# Editing a minibinder against an Entomospira ribosomal subunit interface protein

The target is a ribosomal subunit interface protein from Entomospira, or possibly one domain of it: MEIEMSGVHYHISSATKEHIYKKTQHFEKMGHLLDRIHISIKASNTSGHESHEVHLHGKLAWHHAPAIDIYRTSDNLWGAIDDTFEAFSIALNKHKHKHKDIHHERILFDDEHA

The starting binder has 63 residues: SEEAVIVFLQNRTNRFIVFVKSPEGRRRLGLSEEEAERIIEIFDEVLEALDFRAAEVYRRRRQ

Structure prediction before any mutation:
Amino acid sequence: MEIEMSGVHYHISSATKEHIYKKTQHFEKMGHLLDRIHISIKASNTSGHESHEVHLHGKLAWHHAPAIDIYRTSDNLWGAIDDTFEAFSIALNKHKHKHKDIHHERILFDDEHA
Amino acid sequence: SEEAVIVFLQNRTNRFIVFVKSPEGRRRLGLSEEEAERIIEIFDEVLEALDFRAAEVYRRRRQ
Repeated sequence: MEIEMSGVHYHISSATKEHIYKKTQHFEKMGHLLDRIHISIKASNTSGHESHEVHLHGKLAWHHAPAIDIYRTSDNLWGAIDDTFEAFSIALNKHKHKHKDIHHERILFDDEHA
Repeated sequence: SEEAVIVFLQNRTNRFIVFVKSPEGRRRLGLSEEEAERIIEIFDEVLEALDFRAAEVYRRRRQ
């Protein structure tokens, strides 16, 4: 599993990089399900209200798998990061179960025709 | 509020770092590459402290 992070006109501090890397460790045992995770962060100012937008993009490892894209915006950067990874974990588990169910169904059809 | 001040400082510090990292920012500030790197390191530490403080405030609020 490849892990990339970038700022969109944004400098990600060393502490925030470390926090992100720690969050990605929770997916290490599921790393065979993922080709790549890309986290991007940008600052936003809407009518004088400062915030951070976090985008997590995940490319799944199996053929024809959909990408996962999670967006969270908050005035609390690490909160937005944590919420983004939580939502990503939920989405990843959903796709894992759908992939497992489709593969199981194909095996049953193959046996039936054999 | 404390949260509004922290996020304001986070974003201002971030913008300054991005500016110093840019060729235009170095030119306008009259910085050598070495001077720019030292300034970025100093303000990265400031940004780290702000990020930690924001995280502390977040945990206290139990979002």

The site includes the target's stretch from H9 to T16, strand residues around E50 and H52, and a patch around D75 to W78. The binder meets it with helices 1 and 3. All structures and binding effects here come from computation rather than measurement. Each step edits the current lead, the best design so far, and edits are carried forward only where stated.

## 1. N14M and A55W

Binder N14 rests against target Y10 and H11 and hydrogen-bonds to the H11 backbone; binder A55 touches target W78. Let's talk about N14M with A55W: the pair is predicted to hurt binding badly. Both new residues keep those neighbours, but methionine loses the backbone bond. That may be the cost, though the bulky tryptophan could share the blame.

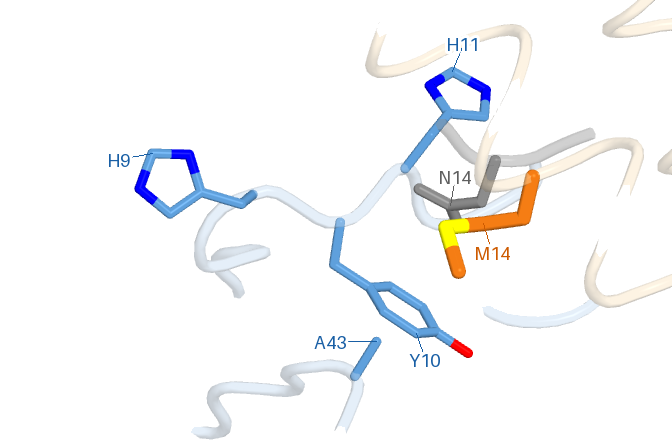
N14M near target Y10 and H11, with the old side chain gray, the new one orange and target residues blue. The close-ups each come from a single predicted structure, whose polar contacts are dashed; some don't hold up in repeat predictions, and the text doesn't count them.

## 2. D51L and R59K

Binder D51 hydrogen-bonds to target S13 and T16, while binder R59 has no lasting contact. D51L with R59K leaves the predicted hold looser than the current lead's. Leucine lies against target L77 and W78 but forms neither bond, and the lysine stays unengaged. The missing bonds are the likelier cause.

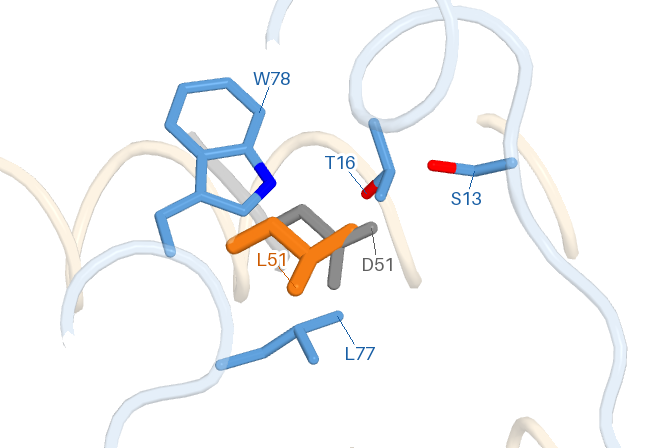
D51L among target S13, T16, L77 and W78.

## 3. I17H and Y58K

Binder I17 touches target H11, and binder Y58 leans on target N76 and G79. With I17H and Y58K, the design is expected to bind far less strongly. The binder cannot be placed reliably, so there are no new contacts to interpret. Disturbing the packing on both helices at once may be responsible.

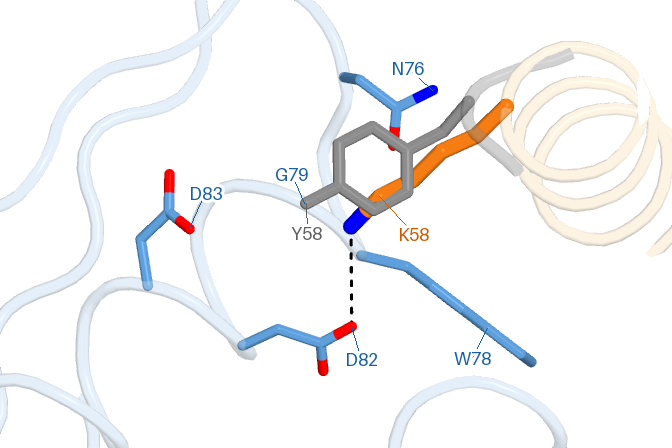
Y58K near target N76, W78 and G79.

## 4. D51L

This step changes only binder D51, the helix 3 partner of target S13 and T16. Versus the current lead, D51L is predicted to bind worse. Leucine again trades both hydrogen bonds for contact with target L77 and W78, and binder E3 sits near the like-charged target D75. Nonpolar contact apparently cannot repay the polar loss.

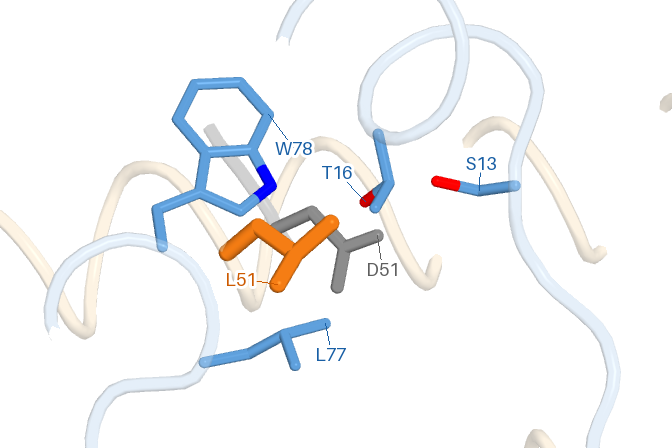
D51L as a single edit, beside target S13, T16, L77 and W78.

## 5. D51E

D51E adds one methylene to the binder carboxylate that bonds to target S13 and T16. This edit is flagged for a predicted affinity gain and joins the current lead. Glutamate keeps both bonds and also reaches target L77 and W78. Its extra length probably lets it serve the polar and nonpolar sides of this spot together.

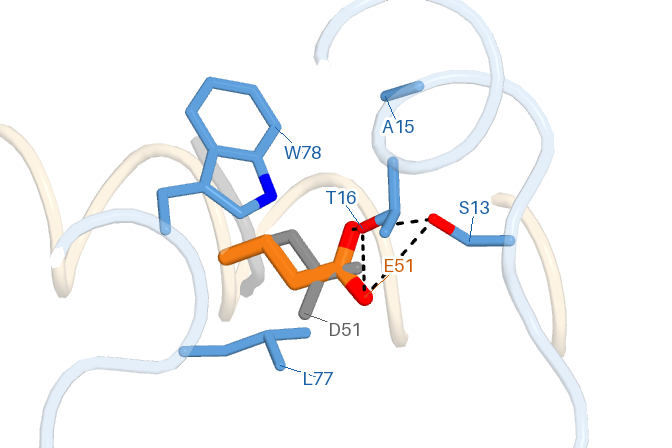
D51E with target S13, T16, L77 and W78.

## 6. R12K

In the current lead, binder R12 on helix 1 forms a salt bridge with target E50. Consider R12K: it is computed to hurt binding. Lysine keeps the charge but finds no stable partner, and binder R15 takes up the bridge. Arginine's longer reach and forked tip may suit this position better, although the contacts do not fully explain the loss.

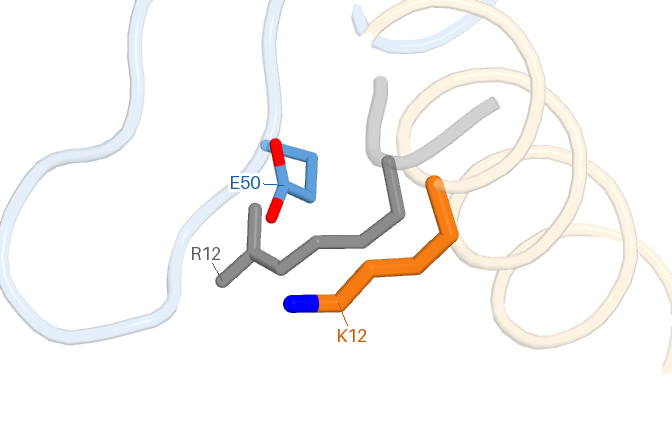
R12K beside target E50.

## 7. V7N and N14F

Binder V7 sits against target E50, S51, H52 and D75; binder N14 contacts target Y10 and bonds to the H11 backbone. V7N with N14F leaves the modelled grip much looser. The new asparagine bonds to the backbone of target E50, while phenylalanine meets target Y10 and A43 and abandons H11. Either the lost valine packing or the lost H11 bond could explain the drop.

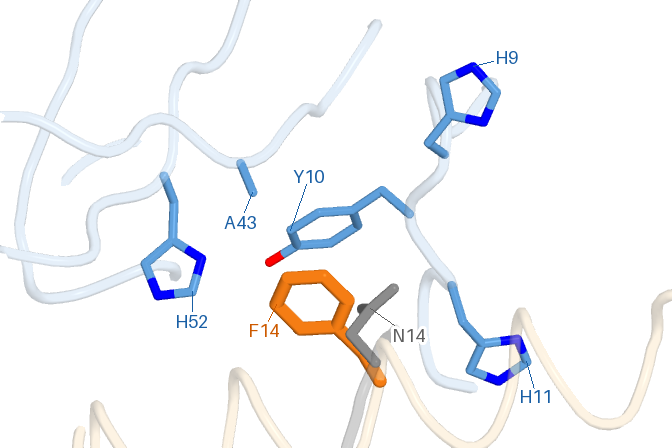
N14F near target Y10, H11 and A43.

## 8. E3Q and F52R

Binder E3 has no persistent contact, and binder F52 lies on target A15 and W78. Edited by E3Q and F52R, the binder is predicted to bind more strongly, and both edits enter the current lead. Glutamine touches target D75, while arginine retains contact with target W78. Removing a negative charge near that aspartate may help, as may arginine's flat, charged group beside an aromatic ring, but neither edit is tested alone.

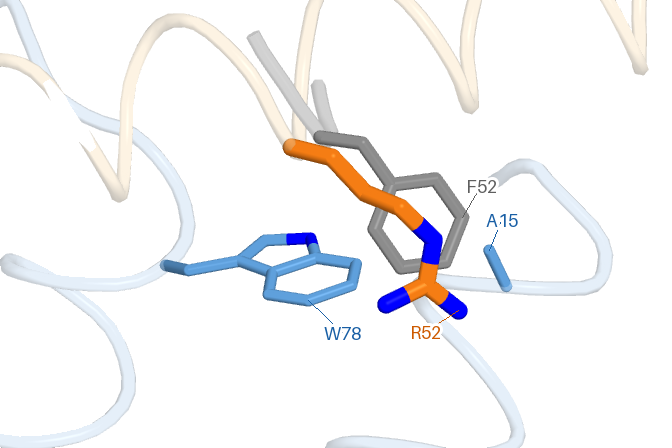
F52R beside target A15 and W78.

## 9. E48A

Binder E48, on helix 3, now simply rests on target A15. Against the current lead, E48A is expected to bind about equally well. Alanine only grazes target S13 and A15, suggesting that the glutamate side chain contributes little.

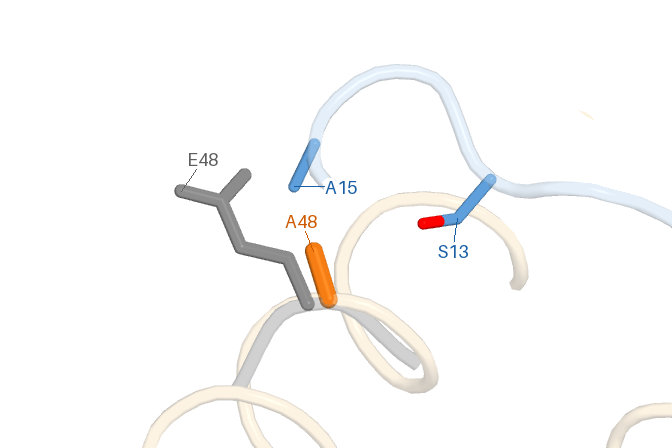
E48A near target S13 and A15.

## 10. E56A

Binder E56 lies on helix 3 without a regular target partner. The flag on E56A is for little or no change in predicted affinity. Alanine makes no lasting contact either, as fits a position outside the interface.

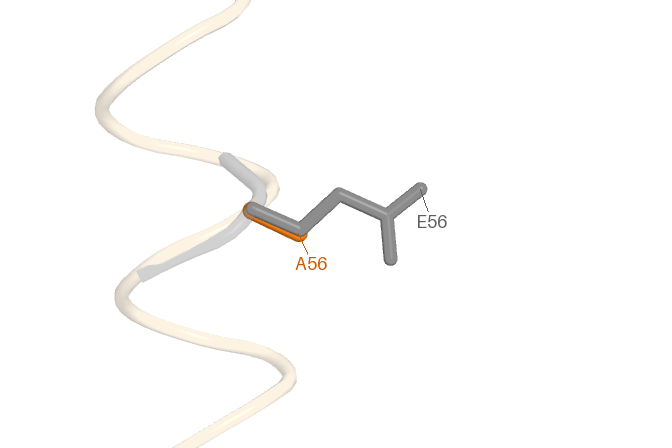
E56A, with no target residue close enough to draw.

## 11. R12K and E51H

Binder R12 pairs with target E50, while binder E51 bonds to target S13 and T16 and touches L77 and W78. Let's look at R12K with E51H: together they are predicted to hurt binding severely. Lysine drops the salt bridge, and histidine keeps the packing without either hydrogen bond. R12K was already unfavorable alone, and the missing bonds plausibly add to the damage.

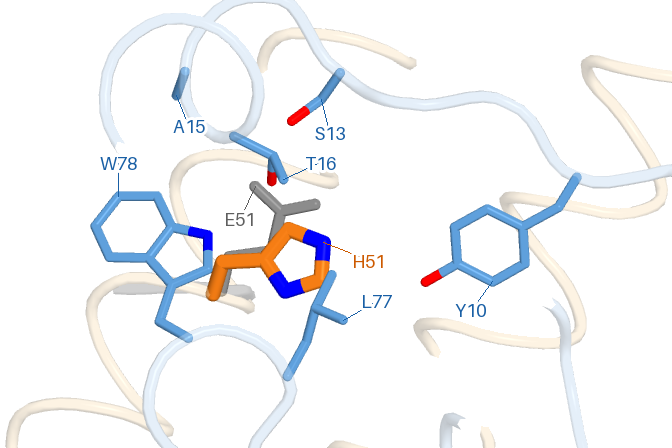
E51H among target S13, T16, L77 and W78.

## 12. N11G and T13V

On binder helix 1, N11 hydrogen-bonds to target E50, while binder T13 has no consistent contact. N11G with T13V leaves the computed hold about as it was. Glycine merely brushes target E50, valine stays unengaged, and the salt bridge passes from binder R12 to R15. The asparagine's bond seems dispensable in this pairing. The same handover of the bridge occurs in step 6, so it alone is unlikely to explain that earlier loss.

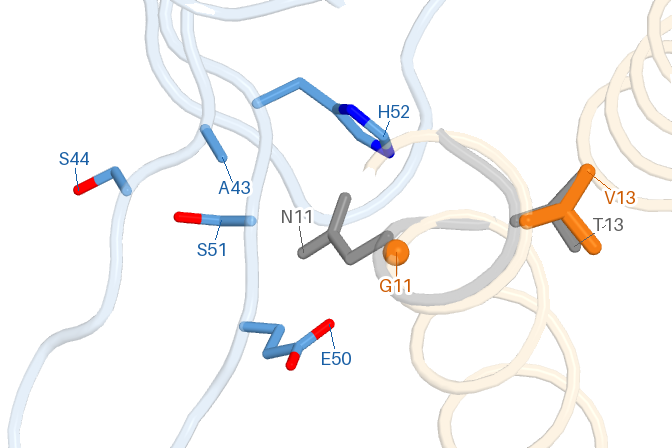
N11G and T13V near target E50, S51 and H52.

## 13. E51L

Binder E51 combines bonds to target S13 and T16 with packing against target L77 and W78. If it becomes leucine, the design is expected to bind far less strongly. The packing survives, both bonds vanish, and no other contact changes. This is the cleanest sign that those hydrogen bonds matter.

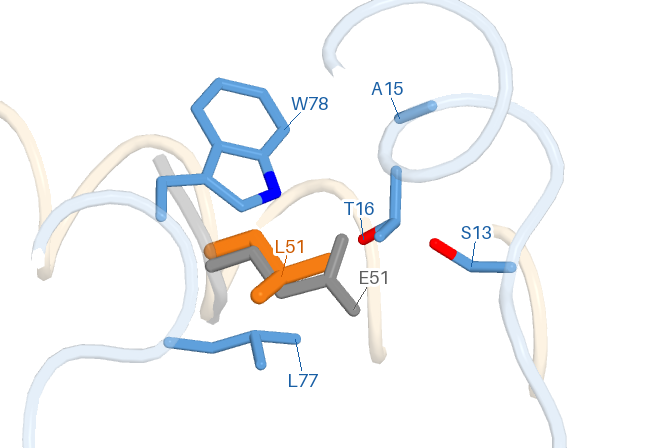
E51L with target S13, T16, L77 and W78.

## 14. V7Y and N14Y

Binder V7 now touches target E50 and D75, and binder N14 still engages target Y10 and H11. Compared with the current lead, V7Y with N14Y is predicted to bind far worse. The first tyrosine meets target D75 and N76; the second meets target Y10 and A43, without the H11 backbone bond. Several neighbouring contacts disappear too, so the rings may be too bulky for this face of helix 1.

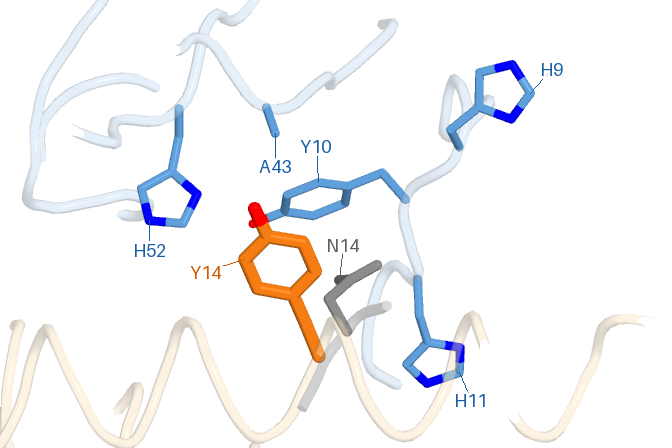
N14Y near target Y10, H11 and A43.

## 15. D44E

Binder D44, on helix 3, hydrogen-bonds to target H11 and S14, including the S14 backbone, and touches target S13. D44E is flagged as roughly neutral for predicted affinity. Glutamate preserves all those contacts. Packing shifts elsewhere, with binder E51 leaving target L77 and W78 while other contacts form, so gains and losses may cancel.

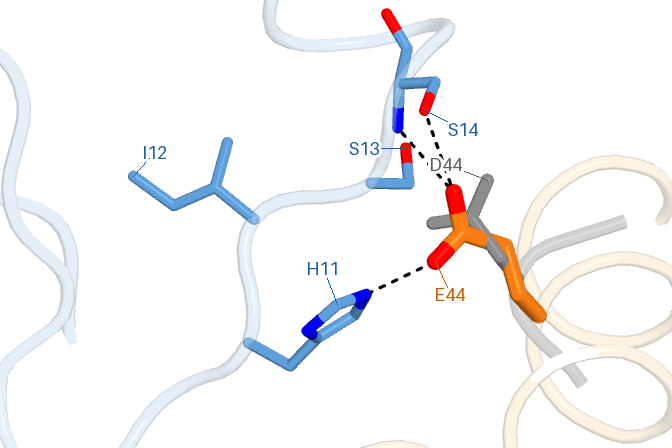
D44E beside target H11, S13 and S14.

## 16. Q10W and E51Q

Binder Q10 lies against target H52, and binder E51 spans target S13, T16, L77 and W78. Take Q10W with E51Q: the pair is computed to hurt binding greatly. No dependable bound arrangement emerges, so contacts cannot explain the result. Tryptophan's bulk and the loss of the carboxylate are both candidates.

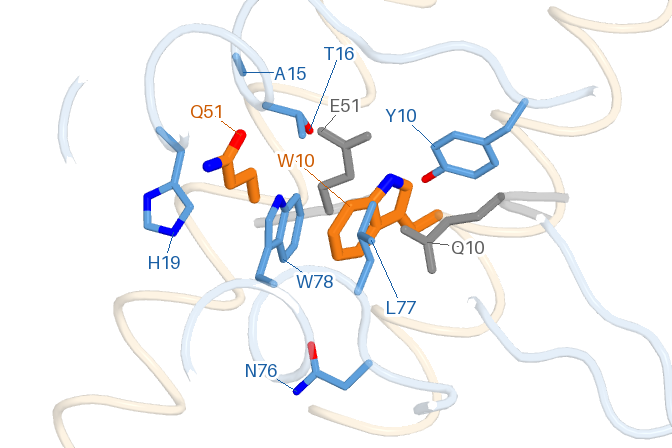
E51Q and Q10W with target Y10, T16, L77 and W78.

## 17. E48V

Binder E48 contacts target A15. E48V leaves the predicted hold essentially unchanged. Valine keeps that contact, though binder R52 loses touch with target W78. Since glutamate, alanine and valine fare alike, charge here appears unimportant.

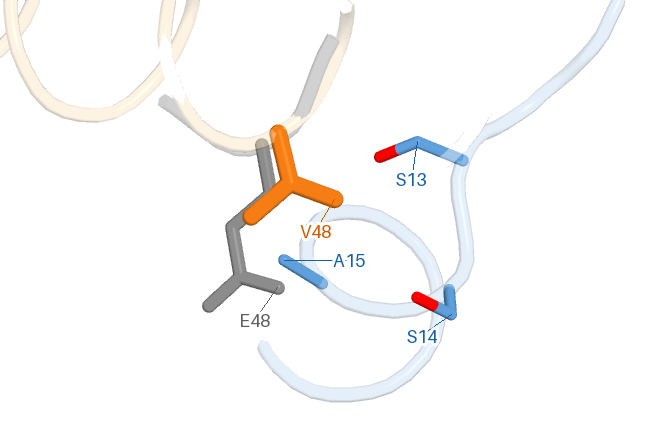
E48V near target S13, S14 and A15.

## The final design and what the target wants

The best design carries E3Q, D51E and F52R: SEQAVIVFLQNRTNRFIVFVKSPEGRRRLGLSEEEAERIIEIFDEVLEALERRAAEVYRRRRQ

Its interface is modelled with confidence, and it is predicted to bind far better than the start.

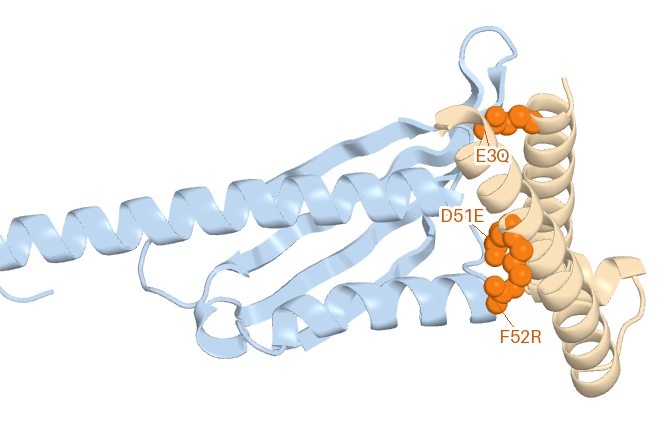
The final complex, with the target pale blue, the binder pale orange and the side chains changed by E3Q, D51E and F52R as orange spheres.

The predictions most clearly favor glutamate at binder position 51, where it bonds to target S13 and T16 and can reach L77 and W78. Binder position 44 accepts either acidic side chain opposite target H11 and S14. Binder Q3 and R52 are favored as a pair, beside target D75 and W78 respectively.

On helix 1, the predictions prefer arginine to lysine at binder position 12, facing target E50. They also favor keeping binder N14 for its bond to the target H11 backbone, though every replacement there comes with a second edit. The same caution applies to keeping binder V7, Q10, I17 and Y58. Binder positions 48 and 56 look tolerant.

The main thing the predictions warn against is trading a hydrogen bond to the target's H11 to T16 stretch for hydrophobic or aromatic bulk.